Side-chain recognition between a nanobody and a DUF6123 family protein

The target was a DUF6123 family protein from Bacillaceae, with the sequence: MHIDSTGNYIEFLSSKGIHLTENHIAFIYFGKKYTDSEEEVVNVAIETTLKVQVKFEGSYYIALLEAMKQAGVENYFEAKRFVQKNRIVPKTLHREKQPQNSI

The starting nanobody, numbered sequentially along its chain, was: QVQLVESGGGLVQAGGSLRLSCAASGSISSSLSVGWYRQAPGKQRELVATITSSGSTYYADSVKGRFTISRDNAKNTVYLQMNSLKPEDTAVYYCRHVVLQGGRLDSYWGQGTQVTVSS

Here is the predicted structure of the unmutated complex.
Amino acid sequence: MHIDSTGNYIEFLSSKGIHLTENHIAFIYFGKKYTDSEEEVVNVAIETTLKVQVKFEGSYYIALLEAMKQAGVENYFEAKRFVQKNRIVPKTLHREKQPQNSI
Amino acid sequence: QVQLVESGGGLVQAGGSLRLSCAASGSISSSLSVGWYRQAPGKQRELVATITSSGSTYYADSVKGRFTISRDNAKNTVYLQMNSLKPEDTAVYYCRHVVLQGGRLDSYWGQGTQVTVSS
Repeated sequence: MHIDSTGNYIEFLSSKGIHLTENHIAFIYFGKKYTDSEEEVVNVAIETTLKVQVKFEGSYYIALLEAMKQAGVENYFEAKRFVQKNRIVPKTLHREKQPQNSI
Repeated sequence: QVQLVESGGGLVQAGGSLRLSCAASGSISSSLSVGWYRQAPGKQRELVATITSSGSTYYADSVKGRFTISRDNAKNTVYLQMNSLKPEDTAVYYCRHVVLQGGRLDSYWGQGTQVTVSS
């Protein structure tokens, strides 16, 4: 069972302690509109970005949406399969200067 | 093995302009999105601007109308033109490339370039 609505998914994240800012939410819908993606696909992109980046990162999110659109992904199950097939995994060691999230 | 080379940072008077460049080297087959981020002392890193593979752009409200992101795919380079600079724009600026390579979605960060805007 998965959450179909992006608005409901954002509320679900909040209920789990993950609070997206107004700027994050605005960027989420920008990406949805730009790629003409279904809300289920957007939700997978949000979920994957949070798992991989530990926090919402807009340029990663939109790149993932673009990749899924180019692959013809149209629904939740296709989006989850795309992520699994492409072995998109939690954050890997990045050789260049790694940004710090907090002070 | 992908390297990002940032340039164009420096010290500038308020109201001035700077142009940042981020050149990607190494084995990048395609870049999906490129973002410029900034981090001021004591603050979280924030997205400033992004440009998609098709050239669509997004700007943070704090820089909209003053900053312009562009890309030159032939040179594998992304630019951030920063006009009407304010002391609040003082930060280390980072570029980030997200690429699809070998069936994987990988991201790369530059080392950062300091921008200091004096009043």

All structures and effects were computed rather than measured, with each effect derived by comparing predicted interfaces.

In the first trial, the model suggested that G103->K/S107->R hindered recognition of the target relative to the starting design, which served as the reference until bettered. Both binder residues lay in CDR3, where G103 had grazed target N86 and S107 had grazed target Y60. With two long, positive side chains in their place, no reliable complex was predicted, and neither swap could be blamed individually.

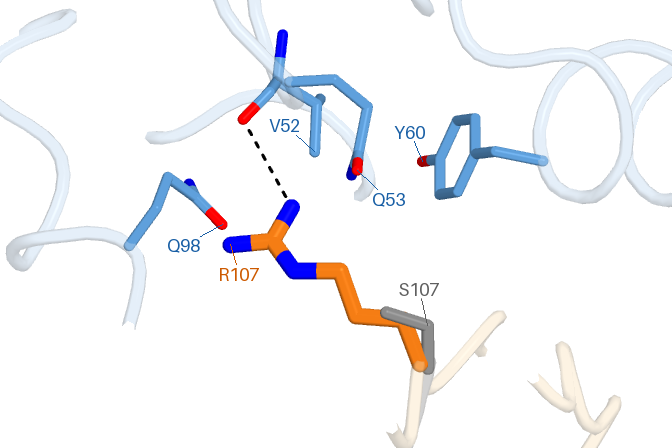
The binder's S107->R swap near target V52, Q53, Y60 and Q98, with the old side chain gray, the new one orange and target residues blue. These views use one predicted model apiece and draw its polar contacts as dashes; the text follows the consensus of the predictions, so the two can differ.

For the S33->M variant, the computed result was a loss of binding relative to the reference. This CDR1 serine had hydrogen-bonded to the backbone of target S59. Methionine is longer and lacks a hydroxyl, so it may have suited the site poorly, although the modelled complex was too uncertain to show how.

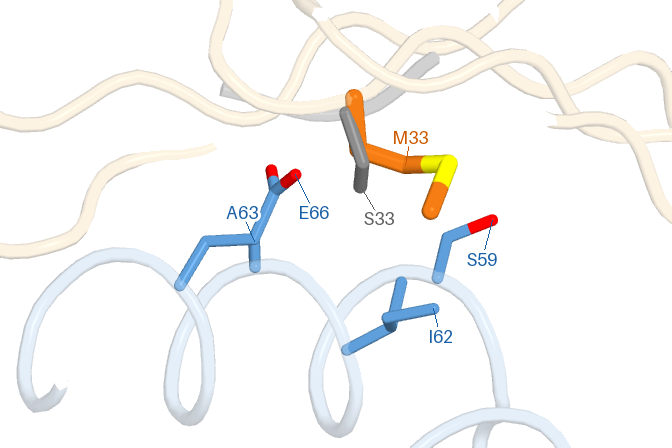
S33->M with target S59, I62, A63 and E66.

With S53->R, the binder was expected to bind about equally well. The CDR2 serine had hydrogen-bonded to target E66 through both backbone and side chain. Arginine only brushed target E66 and Q70, forming no salt bridge despite its charge, and binder R96 lost its packing against target Y60. The serine's bonds appeared dispensable.

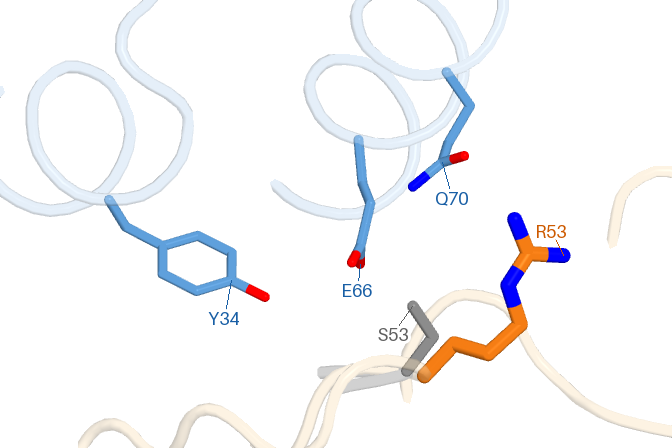
S53->R with target Y34, E66 and Q70.

According to the prediction, the L105->I variant bound worse than the reference. The CDR3 leucine had rested on a hydrophobic patch formed by target Y60, L64 and I88. Isoleucine is equally large but branches closer to the backbone, so shape may have mattered. No dependable placement of the variant emerged to confirm this.

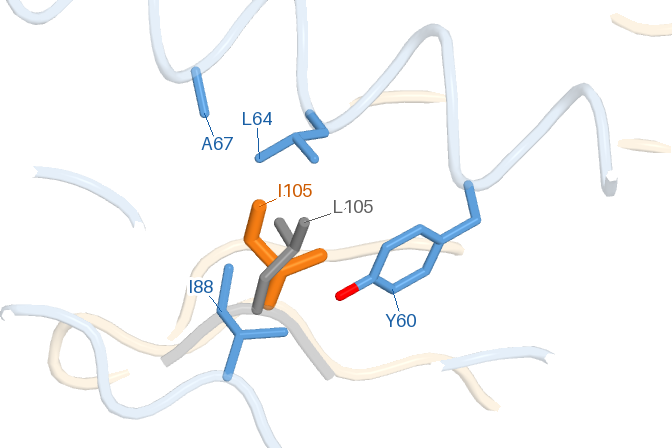
L105->I with target Y60, L64, A67 and I88.

The model suggested that S54->R greatly enhanced recognition, and this variant became the reference. The CDR2 serine had touched and hydrogen-bonded to target Y34. Arginine did the same, while also bonding to that tyrosine's backbone and forming a salt bridge with target E66. Its length and several hydrogen-bond donors probably let it serve both partners. The binder shifted, bringing its T52 against target I62. The gain came although binder R104 approached the like-charged target K91 and some contacts were lost, including that of binder L105 with target I88.

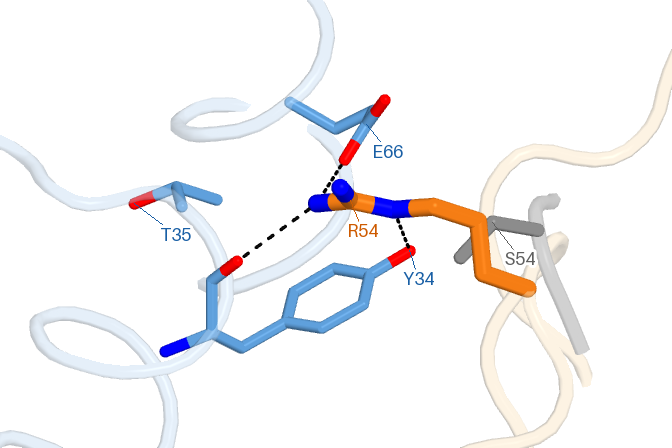
S54->R with target Y34, T35 and E66.

Predicted binding of the V98->I variant showed a gain over the reference, and the swap was kept. Valine and isoleucine at this CDR3 position both lay against target S59, Y60 and A63, so the extra carbon may simply have improved the fit. Nearby, binder S33 replaced binder Y37 as a hydrogen-bond partner of target S59, and binder Y58 gained a bond to target N23.

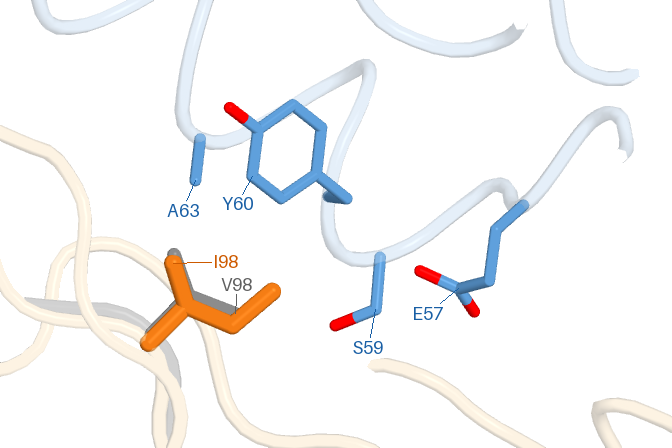
V98->I with target E57, S59, Y60 and A63.

If L32->I was made, the binder was predicted to bind worse. The CDR1 leucine had covered target A63 and A67. Isoleucine covered both and also reached target E66, while binder L105 picked up target A63. These added contacts did not explain the loss, and leucine stayed.

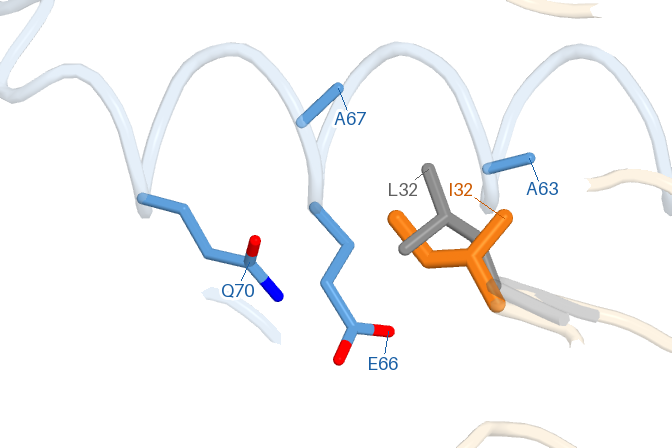
L32->I with target A63, E66, A67 and Q70.

In the prediction, the R96->Y variant bound far worse than the reference. The CDR3 arginine had hydrogen-bonded to target Q53 and formed salt bridges with target E57 and E96. Tyrosine merely leaned on target S59, and the binder moved, losing among other contacts a backbone bond from its R45 to target K55. A neutral ring was probably a poor substitute for a flexible, positive side chain at this polar, acidic site.

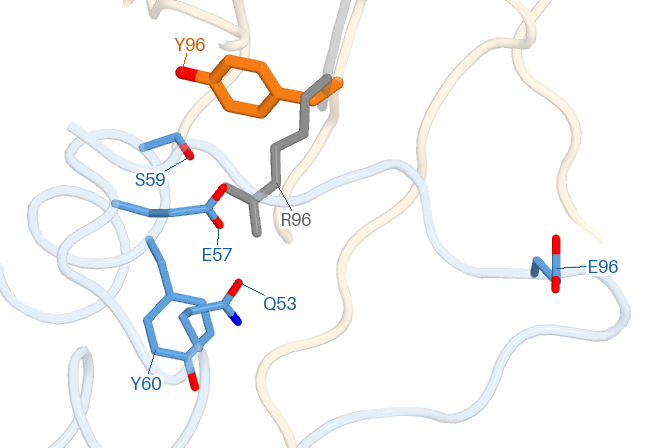
R96->Y with target Q53, E57, S59, Y60 and E96.

The model indicated that R54->Y hindered recognition. In the reference, this arginine had been hydrogen-bonded to both the side chain and the backbone of target Y34. Tyrosine retained the packing but none of the bonds. Since serine had also fared worse, the position seemed to favor arginine's combination of reach, charge and hydrogen bonding over either a ring or a short hydroxyl-bearing side chain.

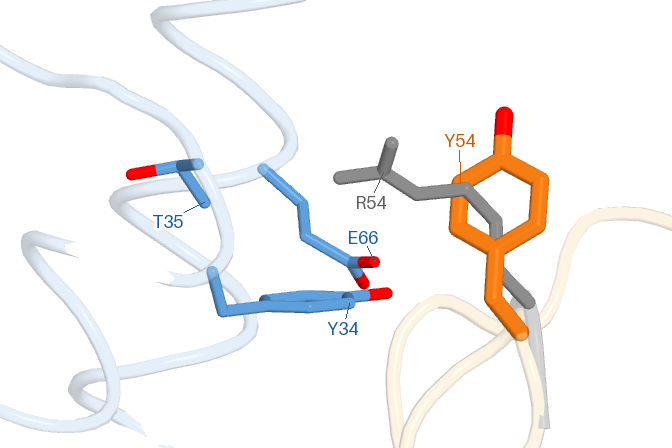
R54->Y with target Y34, T35 and E66.

For S53->A, computed binding was roughly at parity with the reference, which was left unchanged. The binder's serine had again been hydrogen-bonded to target E66, whereas alanine made only glancing contact with target Y34. Both a large and a small replacement had now been tolerated, suggesting that this bond contributed little.

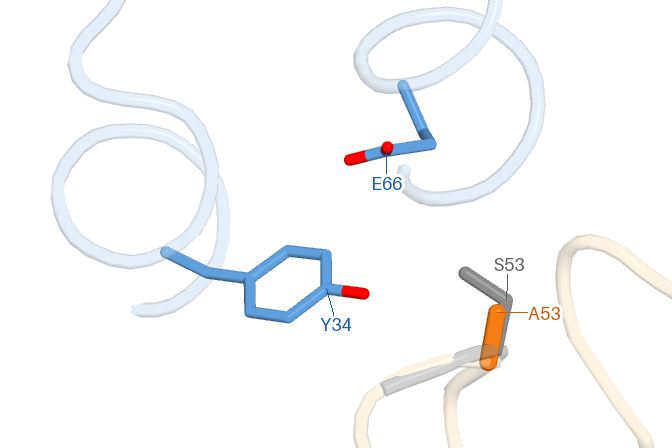
S53->A with target Y34 and E66.

With Y58->G, the binder was expected to bind better, and glycine was carried forward. The CDR2 tyrosine had hydrogen-bonded to target N23 and lain against target F27 and F30, which glycine scarcely reached. The binder settled differently: its S33 gave up a bond to target S59 and met target A63, while its framework Y37 bonded to both the backbone and the side chain of target S59. Removing the ring may have allowed a better overall seating, worth more than the ring's own contacts.

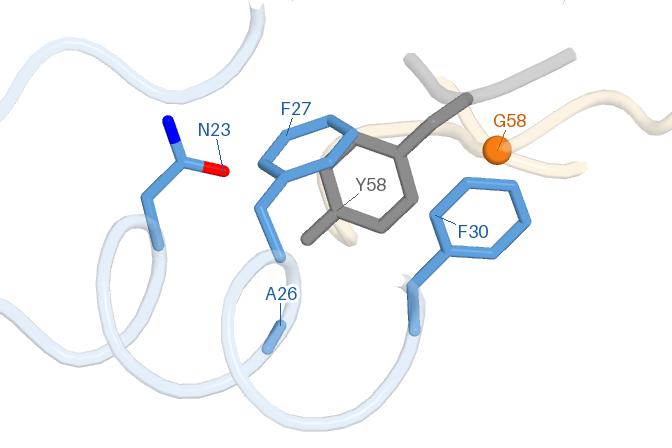
Y58->G with target N23, A26, F27 and F30.

According to the prediction, the S33->T variant bound much as the reference did, so serine remained. Serine had bonded to the backbone of target S59 and touched target A63. Threonine bonded to the backbone of target A63 instead and nestled against target S59, I62 and A63. Unlike methionine, it is small and retains a hydroxyl, which may explain why it was tolerated.

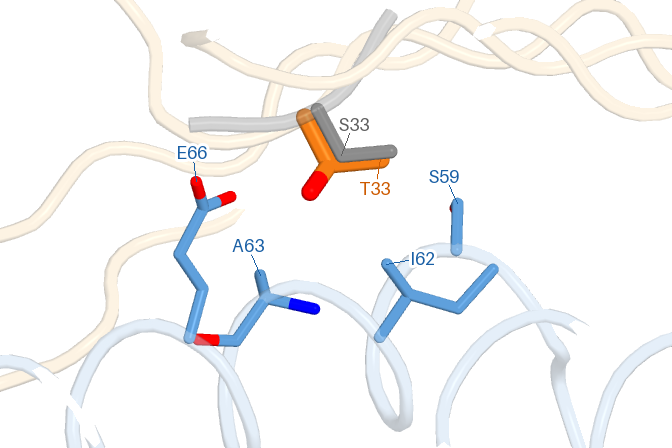
S33->T with target S59, I62, A63 and E66.

The model suggested that L100->Y had little effect on recognition. The CDR3 leucine had only skimmed target A67, whereas tyrosine packed against it and reached target F82. The extra contact brought no evident advantage, perhaps because it lay at the edge of the interface, and the swap was not kept.

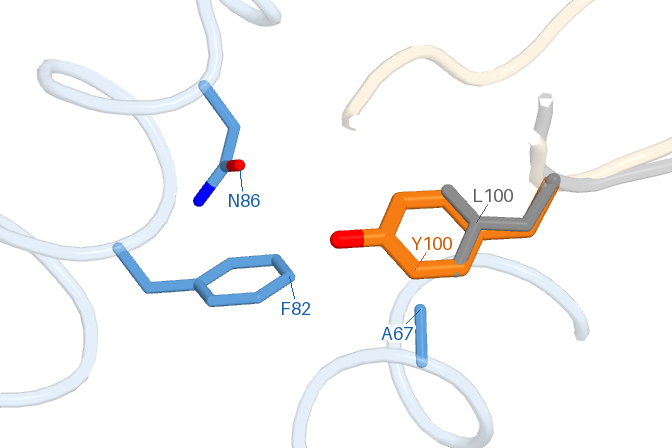
L100->Y with target A67, F82 and N86.

For the double variant S33->T/I98->V, the computed result was a gain in binding, making it the new reference. Binder T33 repeated its contacts from the single swap and added a hydrogen bond to target E66. Binder V98 touched target Y60 and A63, just as isoleucine had. Threonine alone had been neutral, and isoleucine had earlier outperformed valine, so the best size at position 98 apparently depended on its neighbors or on how the binder sat.

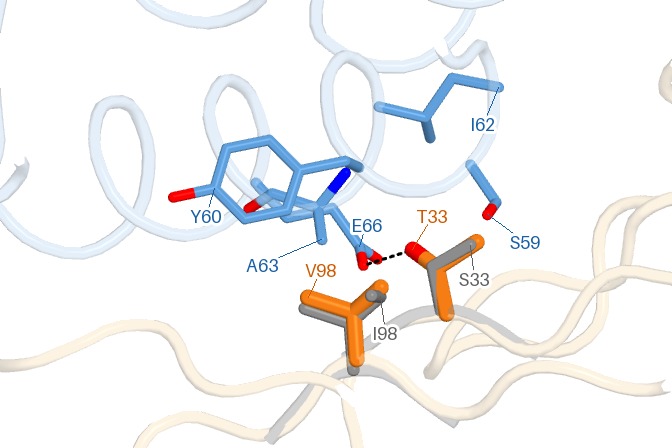
S33->T/I98->V with target S59, Y60, I62, A63 and E66.

If S30->G was made, the binder was predicted to bind about equally well. Neither residue at this CDR1 position made lasting contact with the target, and any added loop flexibility had no apparent effect. Serine was retained.

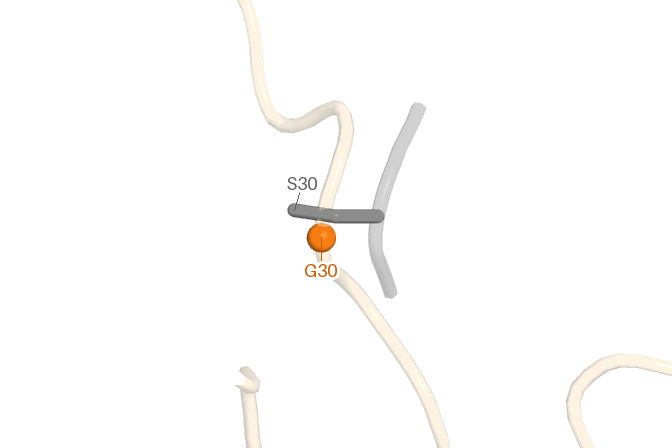
S30->G, with no target residue close enough to be drawn.

In the prediction, the V98->D variant bound better than the reference and replaced it. Valine had offered only nonpolar contact with target Y60 and A63. Aspartate still lay against target Y60, but also hydrogen-bonded to its backbone and to target S59. Placing a charge in an interface costs hydration, and these bonds plausibly repaid it. Elsewhere, binder R54 regained its salt bridge with target E66, binder Y37 bonded to the backbone of target G58, and binder L105 met target A63. The lost contacts included the salt bridge between binder R96 and target E57, so that pairing was evidently not essential by itself.

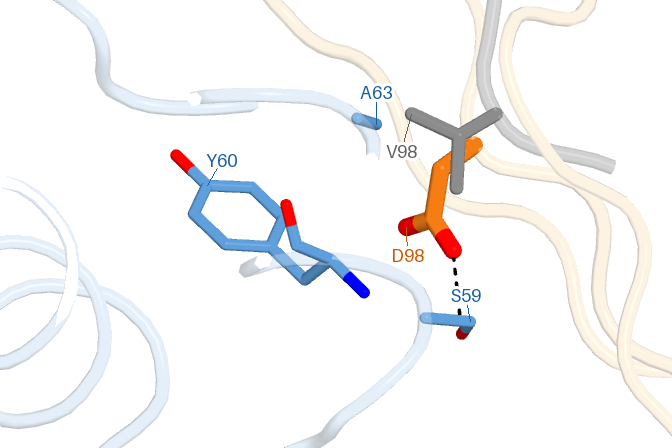
V98->D with target S59, Y60 and A63.

The model indicated that T50->I left recognition about the same. The CDR2 threonine had touched target F27, and isoleucine extended the contact to target F30, S59 and I62. A hydrophobic side chain suits such largely nonpolar surroundings, but the contacts did not reveal why it brought no gain. Threonine stayed.

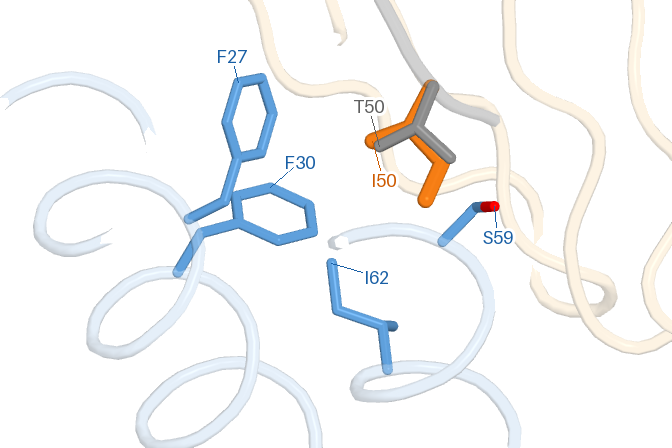
T50->I with target F27, F30, S59 and I62.

For T52->I/S56->Y, predicted binding was near parity with the reference, and neither CDR2 swap was kept. Binder T52 had packed against target F30 and Y34 and hydrogen-bonded to the latter, while isoleucine met target F30, I62 and E66. Binder position 56 touched target Y34 as either serine or tyrosine. Binder R54 lost its hold on target Y34, but binder S53 regained bonds to target E66, so gains and losses may have cancelled.

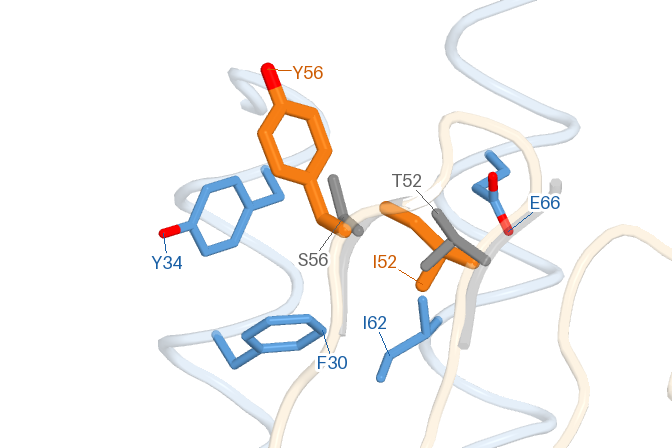
T52->I/S56->Y with target F30, Y34, I62 and E66.

With L100->Y/G103->D, the binder was expected to bind about as well as before, leaving the reference in place. Where leucine had lain against target A67, binder Y100 also reached target F82 and hydrogen-bonded to target N86. Binder D103 only brushed target N86 and R87, much as glycine had brushed target N86 and I88. As with the tyrosine swap alone, more contact here brought no clear benefit.

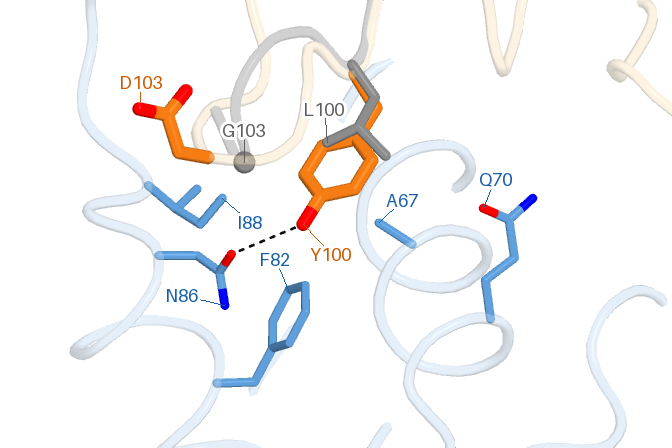
L100->Y/G103->D with target A67, Q70, F82, N86 and I88.

The best design overall carried S33->T/S54->R/Y58->G/V98->D. It was predicted to bind far better than the starting nanobody, with a confidently modelled interface, and its sequence was: QVQLVESGGGLVQAGGSLRLSCAASGSISSSLTVGWYRQAPGKQRELVATITSRGSTGYADSVKGRFTISRDNAKNTVYLQMNSLKPEDTAVYYCRHDVLQGGRLDSYWGQGTQVTVSS

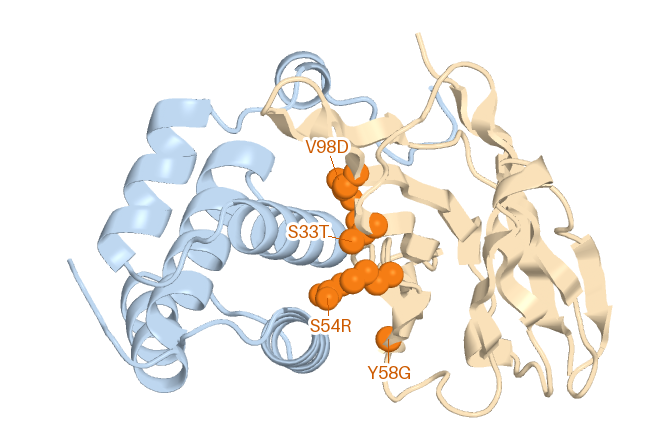
The whole final complex, with the target pale blue, the binder pale orange and the side chains that differ from the start as orange spheres.

Taken together, the predictions favored a binder that hydrogen-bonded around target S59 and Y60 and covered the adjoining helical surface with nonpolar side chains. On the binder, that meant Y37, a small hydroxyl-bearing residue at 33 and aspartate at 98, flanked by leucines at 32 and 105 over target Y60, A63, L64 and A67. Arginine was favored at binder position 54, between target Y34 and E66, and at 96, beside target Q53 and E57. Binder L47, T50 and T52 covered target F27 and F30, where glycine at binder position 58 did better than tyrosine.

The predictions argued against tyrosine in place of either arginine, isoleucine in place of either leucine, methionine at 33, and the pairing of lysine at 103 with arginine at 107. Binder positions 30, 50, 53 and 100 tolerated the swaps tried without gaining from them. Well-placed polar groups and room for the binder to settle appeared to matter more than added contact alone.